# Shaping a minibinder for a Terribacillus amidase

Our target was a permuted papain-like amidase of the YaeF/YiiX (C92) family from Terribacillus, with this sequence: MLNPMAHSLNKLRINYDFKKEDIIKTKKEYKKGDIIITKSVSFNGFLGHVGIFVSPTHILHTSRWIGYPFPKLITIDSFRKRYKKNIVIRPESPQIGEEAADIALEHFYDKNIGYKISRNPKLTKNSTYCSELVWYAYYKAGLEFKIFNSNYFKDGSWVSPGPKDFIYPYDFANPIYVKYNGFSFVHIT

And here is the 92-residue minibinder we started from: MKKLTEKEKDAIGNIGLVAILVAQKYGDEEFLDYVEEPDVSDEEEDEVERKKYEYALKLLKKYLTKEELEELKRIAKANDNDEVSKLIDRIL

Here is the predicted structure of the unmutated complex.
């Protein structure tokens, strides 16, 4: 049946203020598998942005606004010019992070996979969106991010006022989800 | 400038989700391009949110039938989402 924590935690997604003690000391180097999340003003963070480091300097991501709506590499410097405020998290397992980064490159980079926001994260990709790309890479590496509100809808309803069945970029940065999923904060700007 | 309440912020998220799904269904690229534009400005966050959710409401009125809007309102009420219900009333 239900995960009682999932029901309680759904309301935390929108209103959590980060505490300084939730942040590990910033390190200068990023690592393969680090996840970078932007703060966004679009629909209370629903349309935030997220990418995965595939090297210390390069991030794989997808967006409608990168000129070609399919997955591309961007440097961390270029990413920060476009997305001034961001959060970086790191998996506690370097091996899972490295594998997720390798999978992300193998499945998405240079594959002309189109951009589309859709319900229910999918394992088969003709299209994807920023947070689903990251979710998929980690899922294939053996770490399934918990989608605490997934499966509240049955097929047959295309309209729902609620954050269900989607992977929200900002949920990666929620301190409760970060710890639950085995991640730590690298920095918050 | 008036700050958005927590309930208003929650409603914005819900309305934004529905509007994106509707825009994708009907191929409204102009809406999708506008709301997915990266925030690179120093514009006040609540004001940007207001502009986007007002556009989202306009999109819903453009593409949804009265029956569909009533169904969305019913779903909002079933999820204790009074602010979404109020927003839908503005366009019924």

Let me walk you around the site. A target helix carried M5, S8 and L9. Loops supplied hydrophobic side chains, including F43, F46, L47, I117 and F166, and positively charged ones, including R64, R82 and K84. Every structure and outcome you will hear about was computed, and none was measured. A script chose the changes, always building on the best design so far.

## Helix 1 and its neighbors

We began with I20K in the binder's helix 1, L64F in a loop and E68D in helix 4. The starting design could not be placed reliably on the target, so the old residues had no assignable partners. The variant was disfavored by the calculation. It had no reliable placement either, leaving no contacts to explain why.

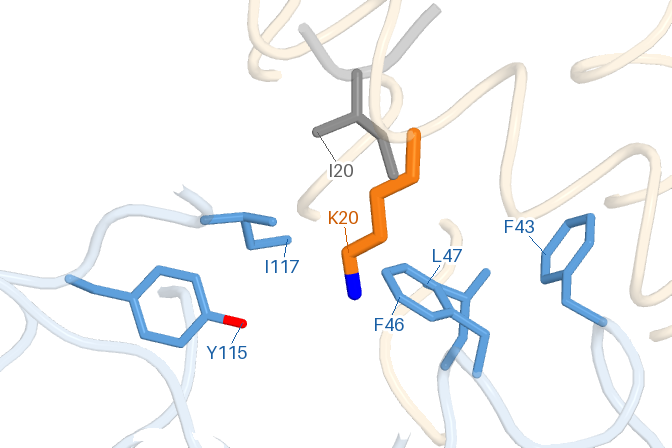
I20K near target F43, L47 and I117, with the old side chain in gray, the new one in orange and target residues in blue. Here and below, any dashes link polar atoms that lie close in one sampled model; the discussion ignores those that don't recur across predictions.

Next came N14R alone, replacing a helix 1 asparagine whose partners were likewise unknown. Predicted affinity was higher, and the change was kept. The binder now had a definite pose, with R14 lying against target L9 and F46. Arginine has a long hydrocarbon stem beneath its charge, and that probably reached surfaces asparagine could not.

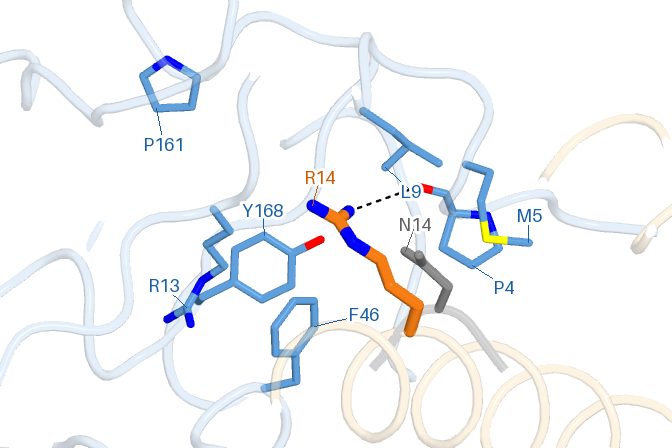
N14R with target L9, R13 and F46.

G13V and Q24F in helix 1 arrived with I75N in helix 4. G13 had grazed target F43 and F46, Q24 had rested on target I117 and hydrogen-bonded to its backbone, and I75 had touched target N3. The predicted effect was strongly negative, and the pose became uncertain. Crowding at position 13 or the loss of glutamine's hydrogen bond could have contributed, but we cannot separate the three changes.

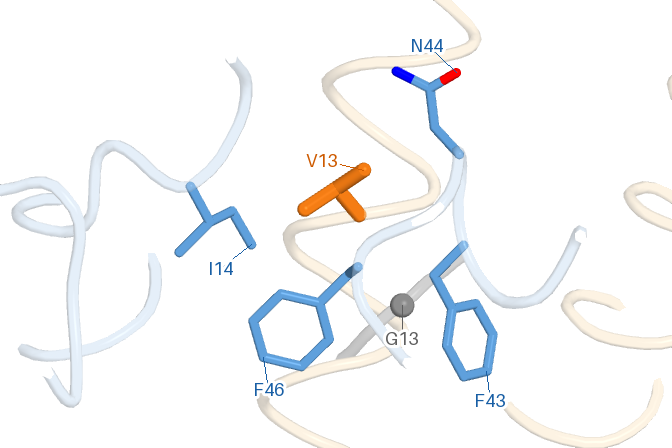
G13V beside target F43, N44 and F46.

Now consider I20L, where the helix 1 isoleucine had leaned on target F43 and L47. Predicted affinity was essentially unchanged, so isoleucine stayed. In a shifted pose, L20 met target L47 and I117. Hydrogen bonds to target W65 and S40 appeared while one to S42 vanished, so gains and losses may have cancelled.

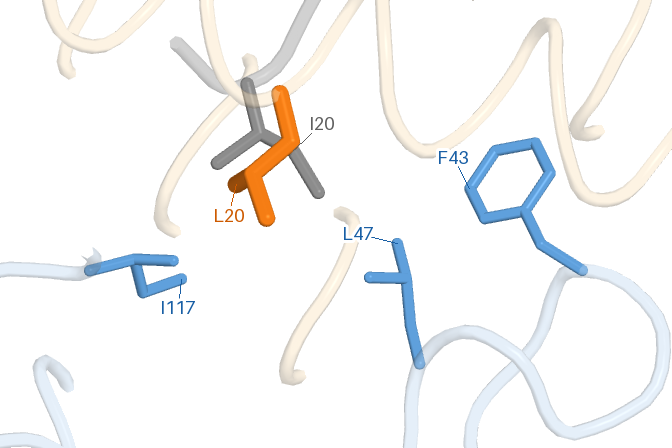
I20L among target F43, L47 and I117.

## Helix 2 and the adjoining loop

The next variant paired Q24R, at the contact with target I117, with D33E in helix 2, where aspartate had formed a salt bridge to target R64. It was predicted to bind more weakly, and no dependable pose emerged. Both replacements were longer, and either might have spoiled the spacing of a polar contact.

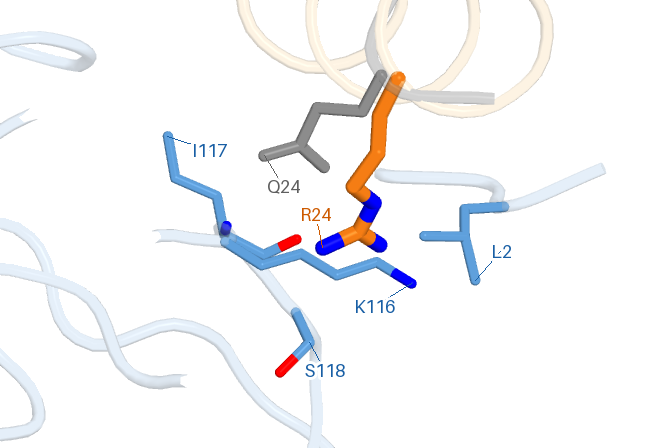
Q24R laid onto the earlier design's pose, near target K116, I117 and S118.

What about Q24A, L32F and E37Y together? Q24 had held target I117, L32 in helix 2 had lain against target R64, and E37 in the loop had lacked a consistent partner. The calculation disfavored this set and could not settle on a placement. Alanine cannot make glutamine's side-chain hydrogen bond, although either new aromatic ring may also have mattered.

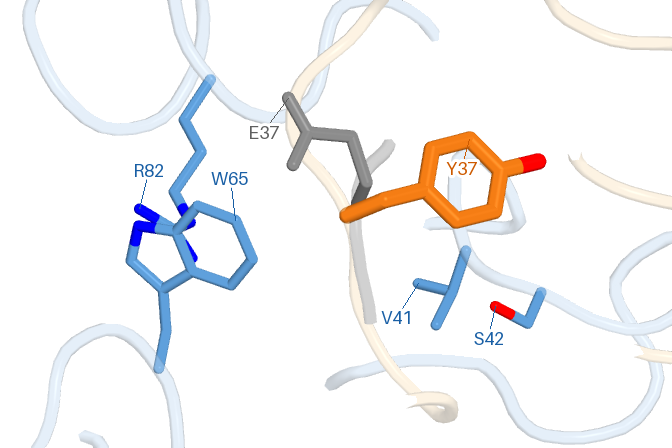
E37Y with target V41, S42, W65 and R82.

Then I20L returned, alongside E36M and D39N. I20 had contacted target F43 and L47, E36 in helix 2 had rested against target R64, and D39 in the loop had just brushed target V41. This variant was predicted to bind more tightly, and all three changes were carried forward.

L20 touched target I117, M36 reached target Y115 as well as R64, and N39 had no regular partner. Binder E37 gained a salt bridge to target R82, and binder V40 engaged target R82 and K84, while some helix 1 contacts went. Flexible, nonpolar methionine plausibly suited a tyrosine ring and an arginine stem, but the gain belonged to the combination.

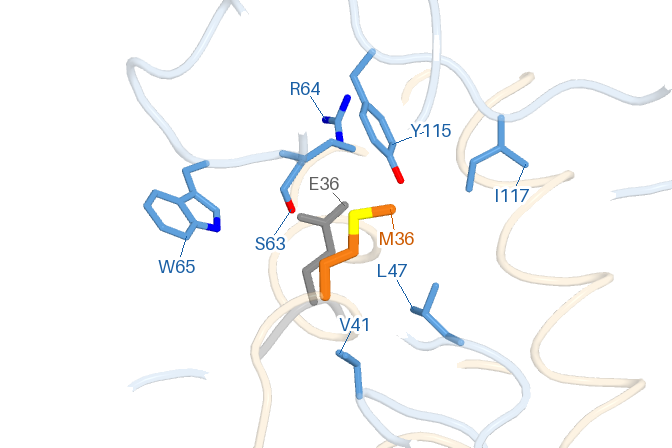
E36M near target L47, R64 and Y115.

## Helix 3 and the target's S42 loop

K52H altered a helix 3 lysine that had hydrogen-bonded to target S42 and the backbone of V41, while lying against S42 and F43. Predicted affinity was lower. Histidine kept those contacts except the bond to V41, and as the pose shifted, binder V40 let go of target R82 and K84. Lysine's reach was probably what that backbone bond required.

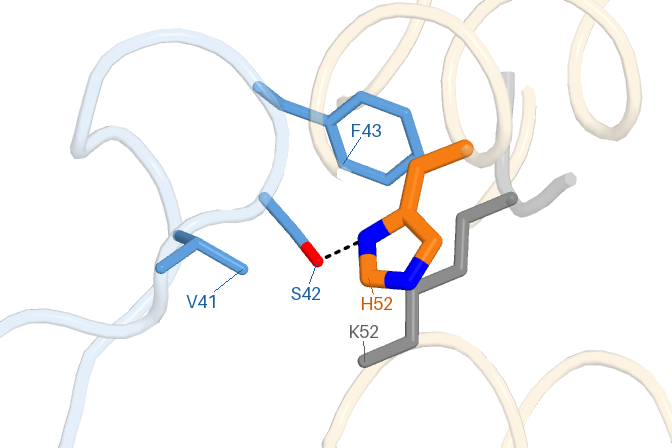
K52H beside target V41, S42 and F43.

## Around target I117 and R64

Q24E and M36E came as a pair. Q24 had touched target K116 and I117, bonding to the latter's backbone, and M36 had lain against target R64 and Y115. The variant was strongly disfavored by the calculation, with no trustworthy pose. Glutamate lacks both glutamine's hydrogen-bond donor and methionine's nonpolar tip, so either change could have hurt.

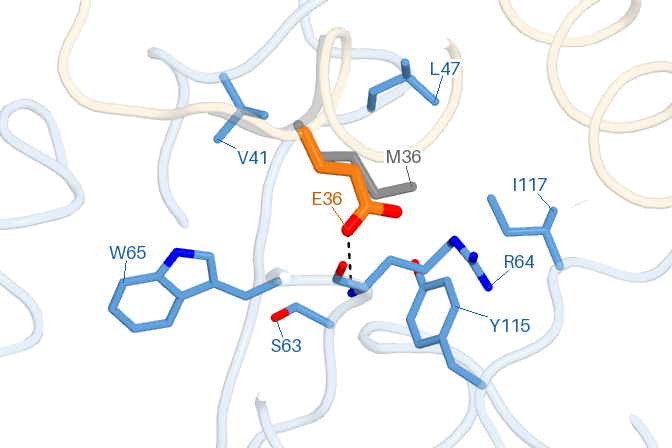
M36E with target L47, R64, Y115 and I117.

We then had L21F with E37Q. L21 in helix 1 had contacted target P4 and F166, and E37 had made the salt bridge to target R82. The predicted effect was positive, and both changes joined the best design so far. F21 nestled against target M5, I117 and F166, while Q37 hydrogen-bonded to the backbone of target R64. Binder R14 also picked up target S8, and binder L17 reached target L47. The larger ring may have filled this hydrophobic patch better, though neither change was tested alone.

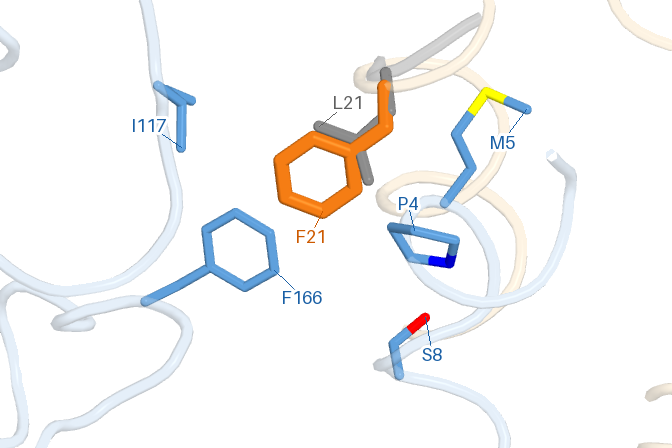
L21F among target P4, M5, I117 and F166.

## Around target F43 and L47

The following variant put glutamate at neighboring positions, through M36E and Q37E. M36 had by now spanned target L47, R64 and Y115, and Q37 had bonded to the backbone of target R64. Binding was predicted to be weaker. In a shifted pose, E36 kept target R64 and made a backbone bond to R82 but lost L47 and Y115, while E37 only skimmed target V41. Nearby positive charges apparently did not make up for the lost contacts.

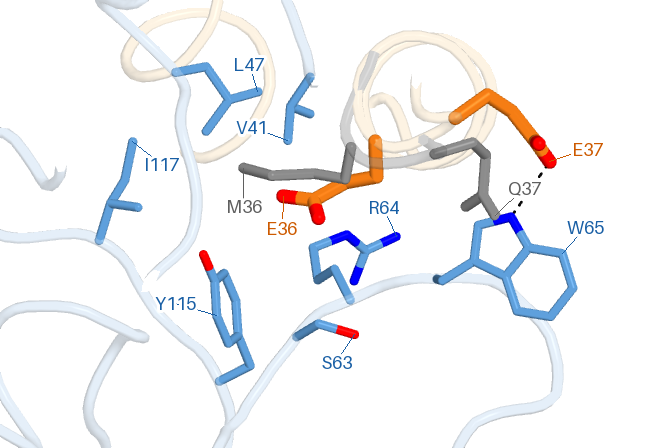
M36E and Q37E near target V41, L47, R64 and Y115.

Also in helix 2, we tried F31W with V35T. F31 had lightly touched target F43, while V35 had sat against target F43 and L47, its backbone bonded to target S42. Predicted affinity was much lower. Both new residues contacted target F43, but T35 lost L47 and the S42 bond, and binder R14 lost bonds to target S8 and N10. A hydroxyl in a hydrophobic spot, a bulkier ring, or both may have unsettled the fit.

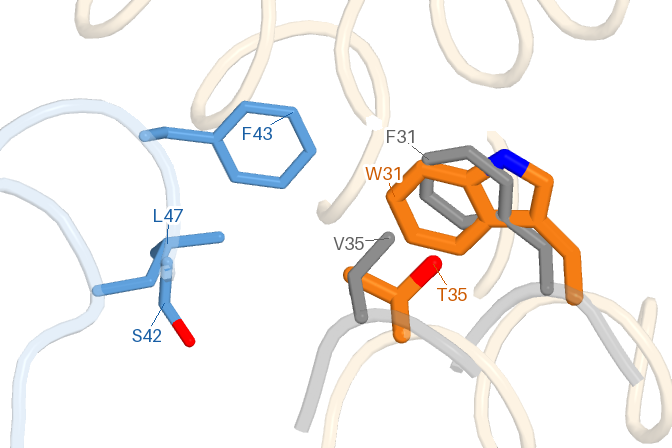
V35T and F31W with target S42, F43 and L47.

M36E was next combined with E49M. M36 had covered target L47, R64 and Y115, while E49 in helix 3 had touched target S42 and bonded to the backbone of F43 and N44. This pair was predicted to bind far more weakly. The pose moved, leaving E36 with target S63 and R64, and M49 against target N44 alone. Binder R14 also lost target S8. Methionine could not replace glutamate's hydrogen bonds, which may have compounded the lost packing at position 36.

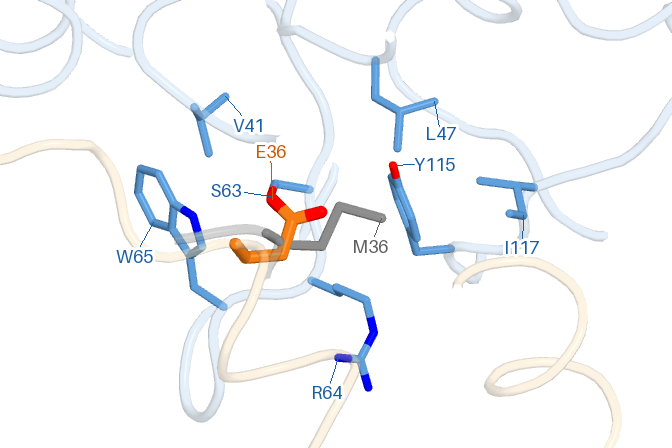
M36E beside target L47, S63, R64 and Y115.

## The amino terminus and helix 1

K2E reversed a charge in the binder's opening loop, where lysine had made no lasting contact with the target. The calculation favored it, and it was kept. E2 made no lasting contact either, although binder L20 gained target L47. A longer-range attraction to this positively charged site was possible, but the contacts did not really explain the result.

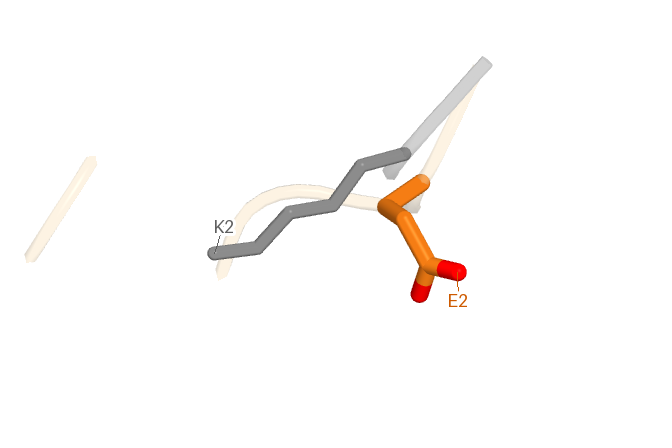
K2E, with no target residue close enough to be drawn.

Along helix 1 came G13D, L17Q and K25A. G13 had skirted target F43, N44 and F46, L17 had sat among target S8, F46, L47 and Y168, and K25 had touched target M5. The predicted effect was large and negative. The binder adopted a different pose, with D13 salt-bridged to target K39, Q17 against target Y170 and A25 without a stable partner. Polar side chains probably suited the original hydrophobic face poorly. Notice that a new salt bridge was no guarantee of improvement.

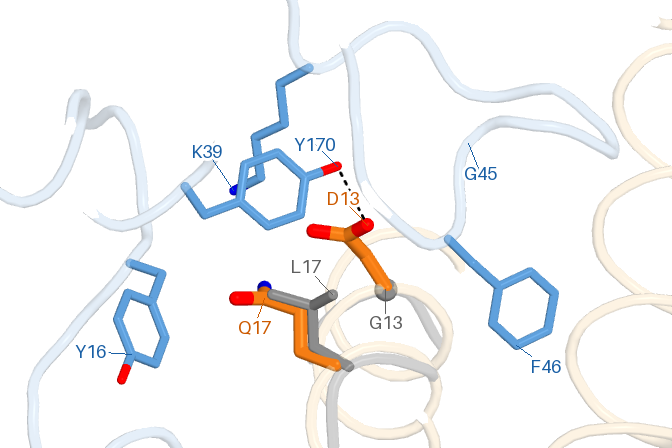
L17Q and G13D, with the old binder laid onto the new pose, near target K39, F46 and Y170.

## The loop facing target R82

V40E replaced a loop valine that by then made only glancing contact with target R82 and K84. Predicted affinity went down. E40 did form a salt bridge with target R82, but binder R14 and N79 lost bonds to the backbone of target R13 and K11, respectively. Other contacts appeared as well, so the cause remained unclear.

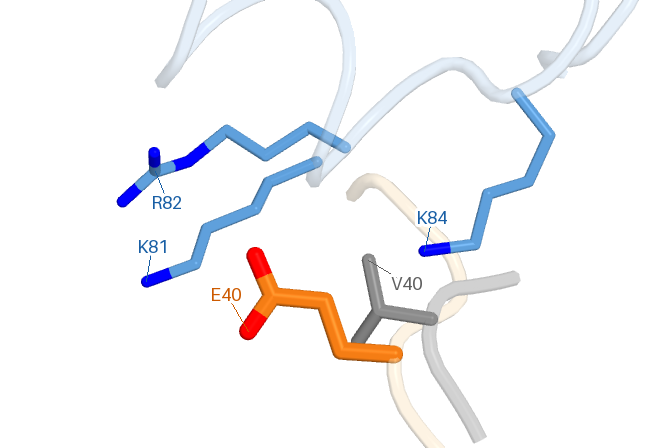
V40E near target K81, R82 and K84.

## The whole interface

The best design overall carried K2E, N14R, I20L, L21F, E36M, E37Q and D39N. It had a confidently modelled interface and was predicted to bind far more tightly than the start.

Here is its sequence: MEKLTEKEKDAIGRIGLVALFVAQKYGDEEFLDYVMQPNVSDEEEDEVERKKYEYALKLLKKYLTKEELEELKRIAKANDNDEVSKLIDRIL

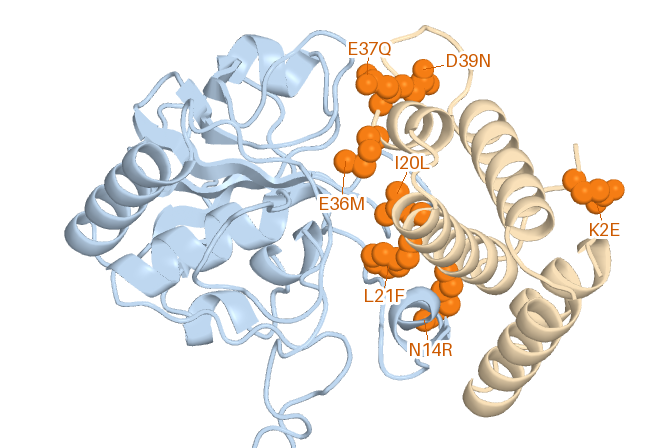
The final complex, with the target in pale blue, the binder in pale orange and the side chains that differ from the start as orange spheres.

So what did this target want? The predictions favored arginine at binder position 14, a gain seen in isolation, which ended up against target F46 and bonded to the backbone of S8, N10 and R13. They also favored designs with a hydrophobic face, where binder L17, L20, F21, V35 and M36 covered target M5, F43, F46, L47, Y115, I117 and F166.

Around that face, the favored designs kept particular polar groups. Binder Q24 bonded to the backbone of target I117, binder D33 paired with target R64, and binder E49 and K52 held the target loop from V41 to N44.

As for what to avoid, the predictions argued directly against histidine at binder position 52 and glutamate at 40. With less certainty, because these changes came in groups, they argued against enlarging G13, replacing Q24 or E49, and putting polar side chains at positions 17, 35 and 36 of the binder.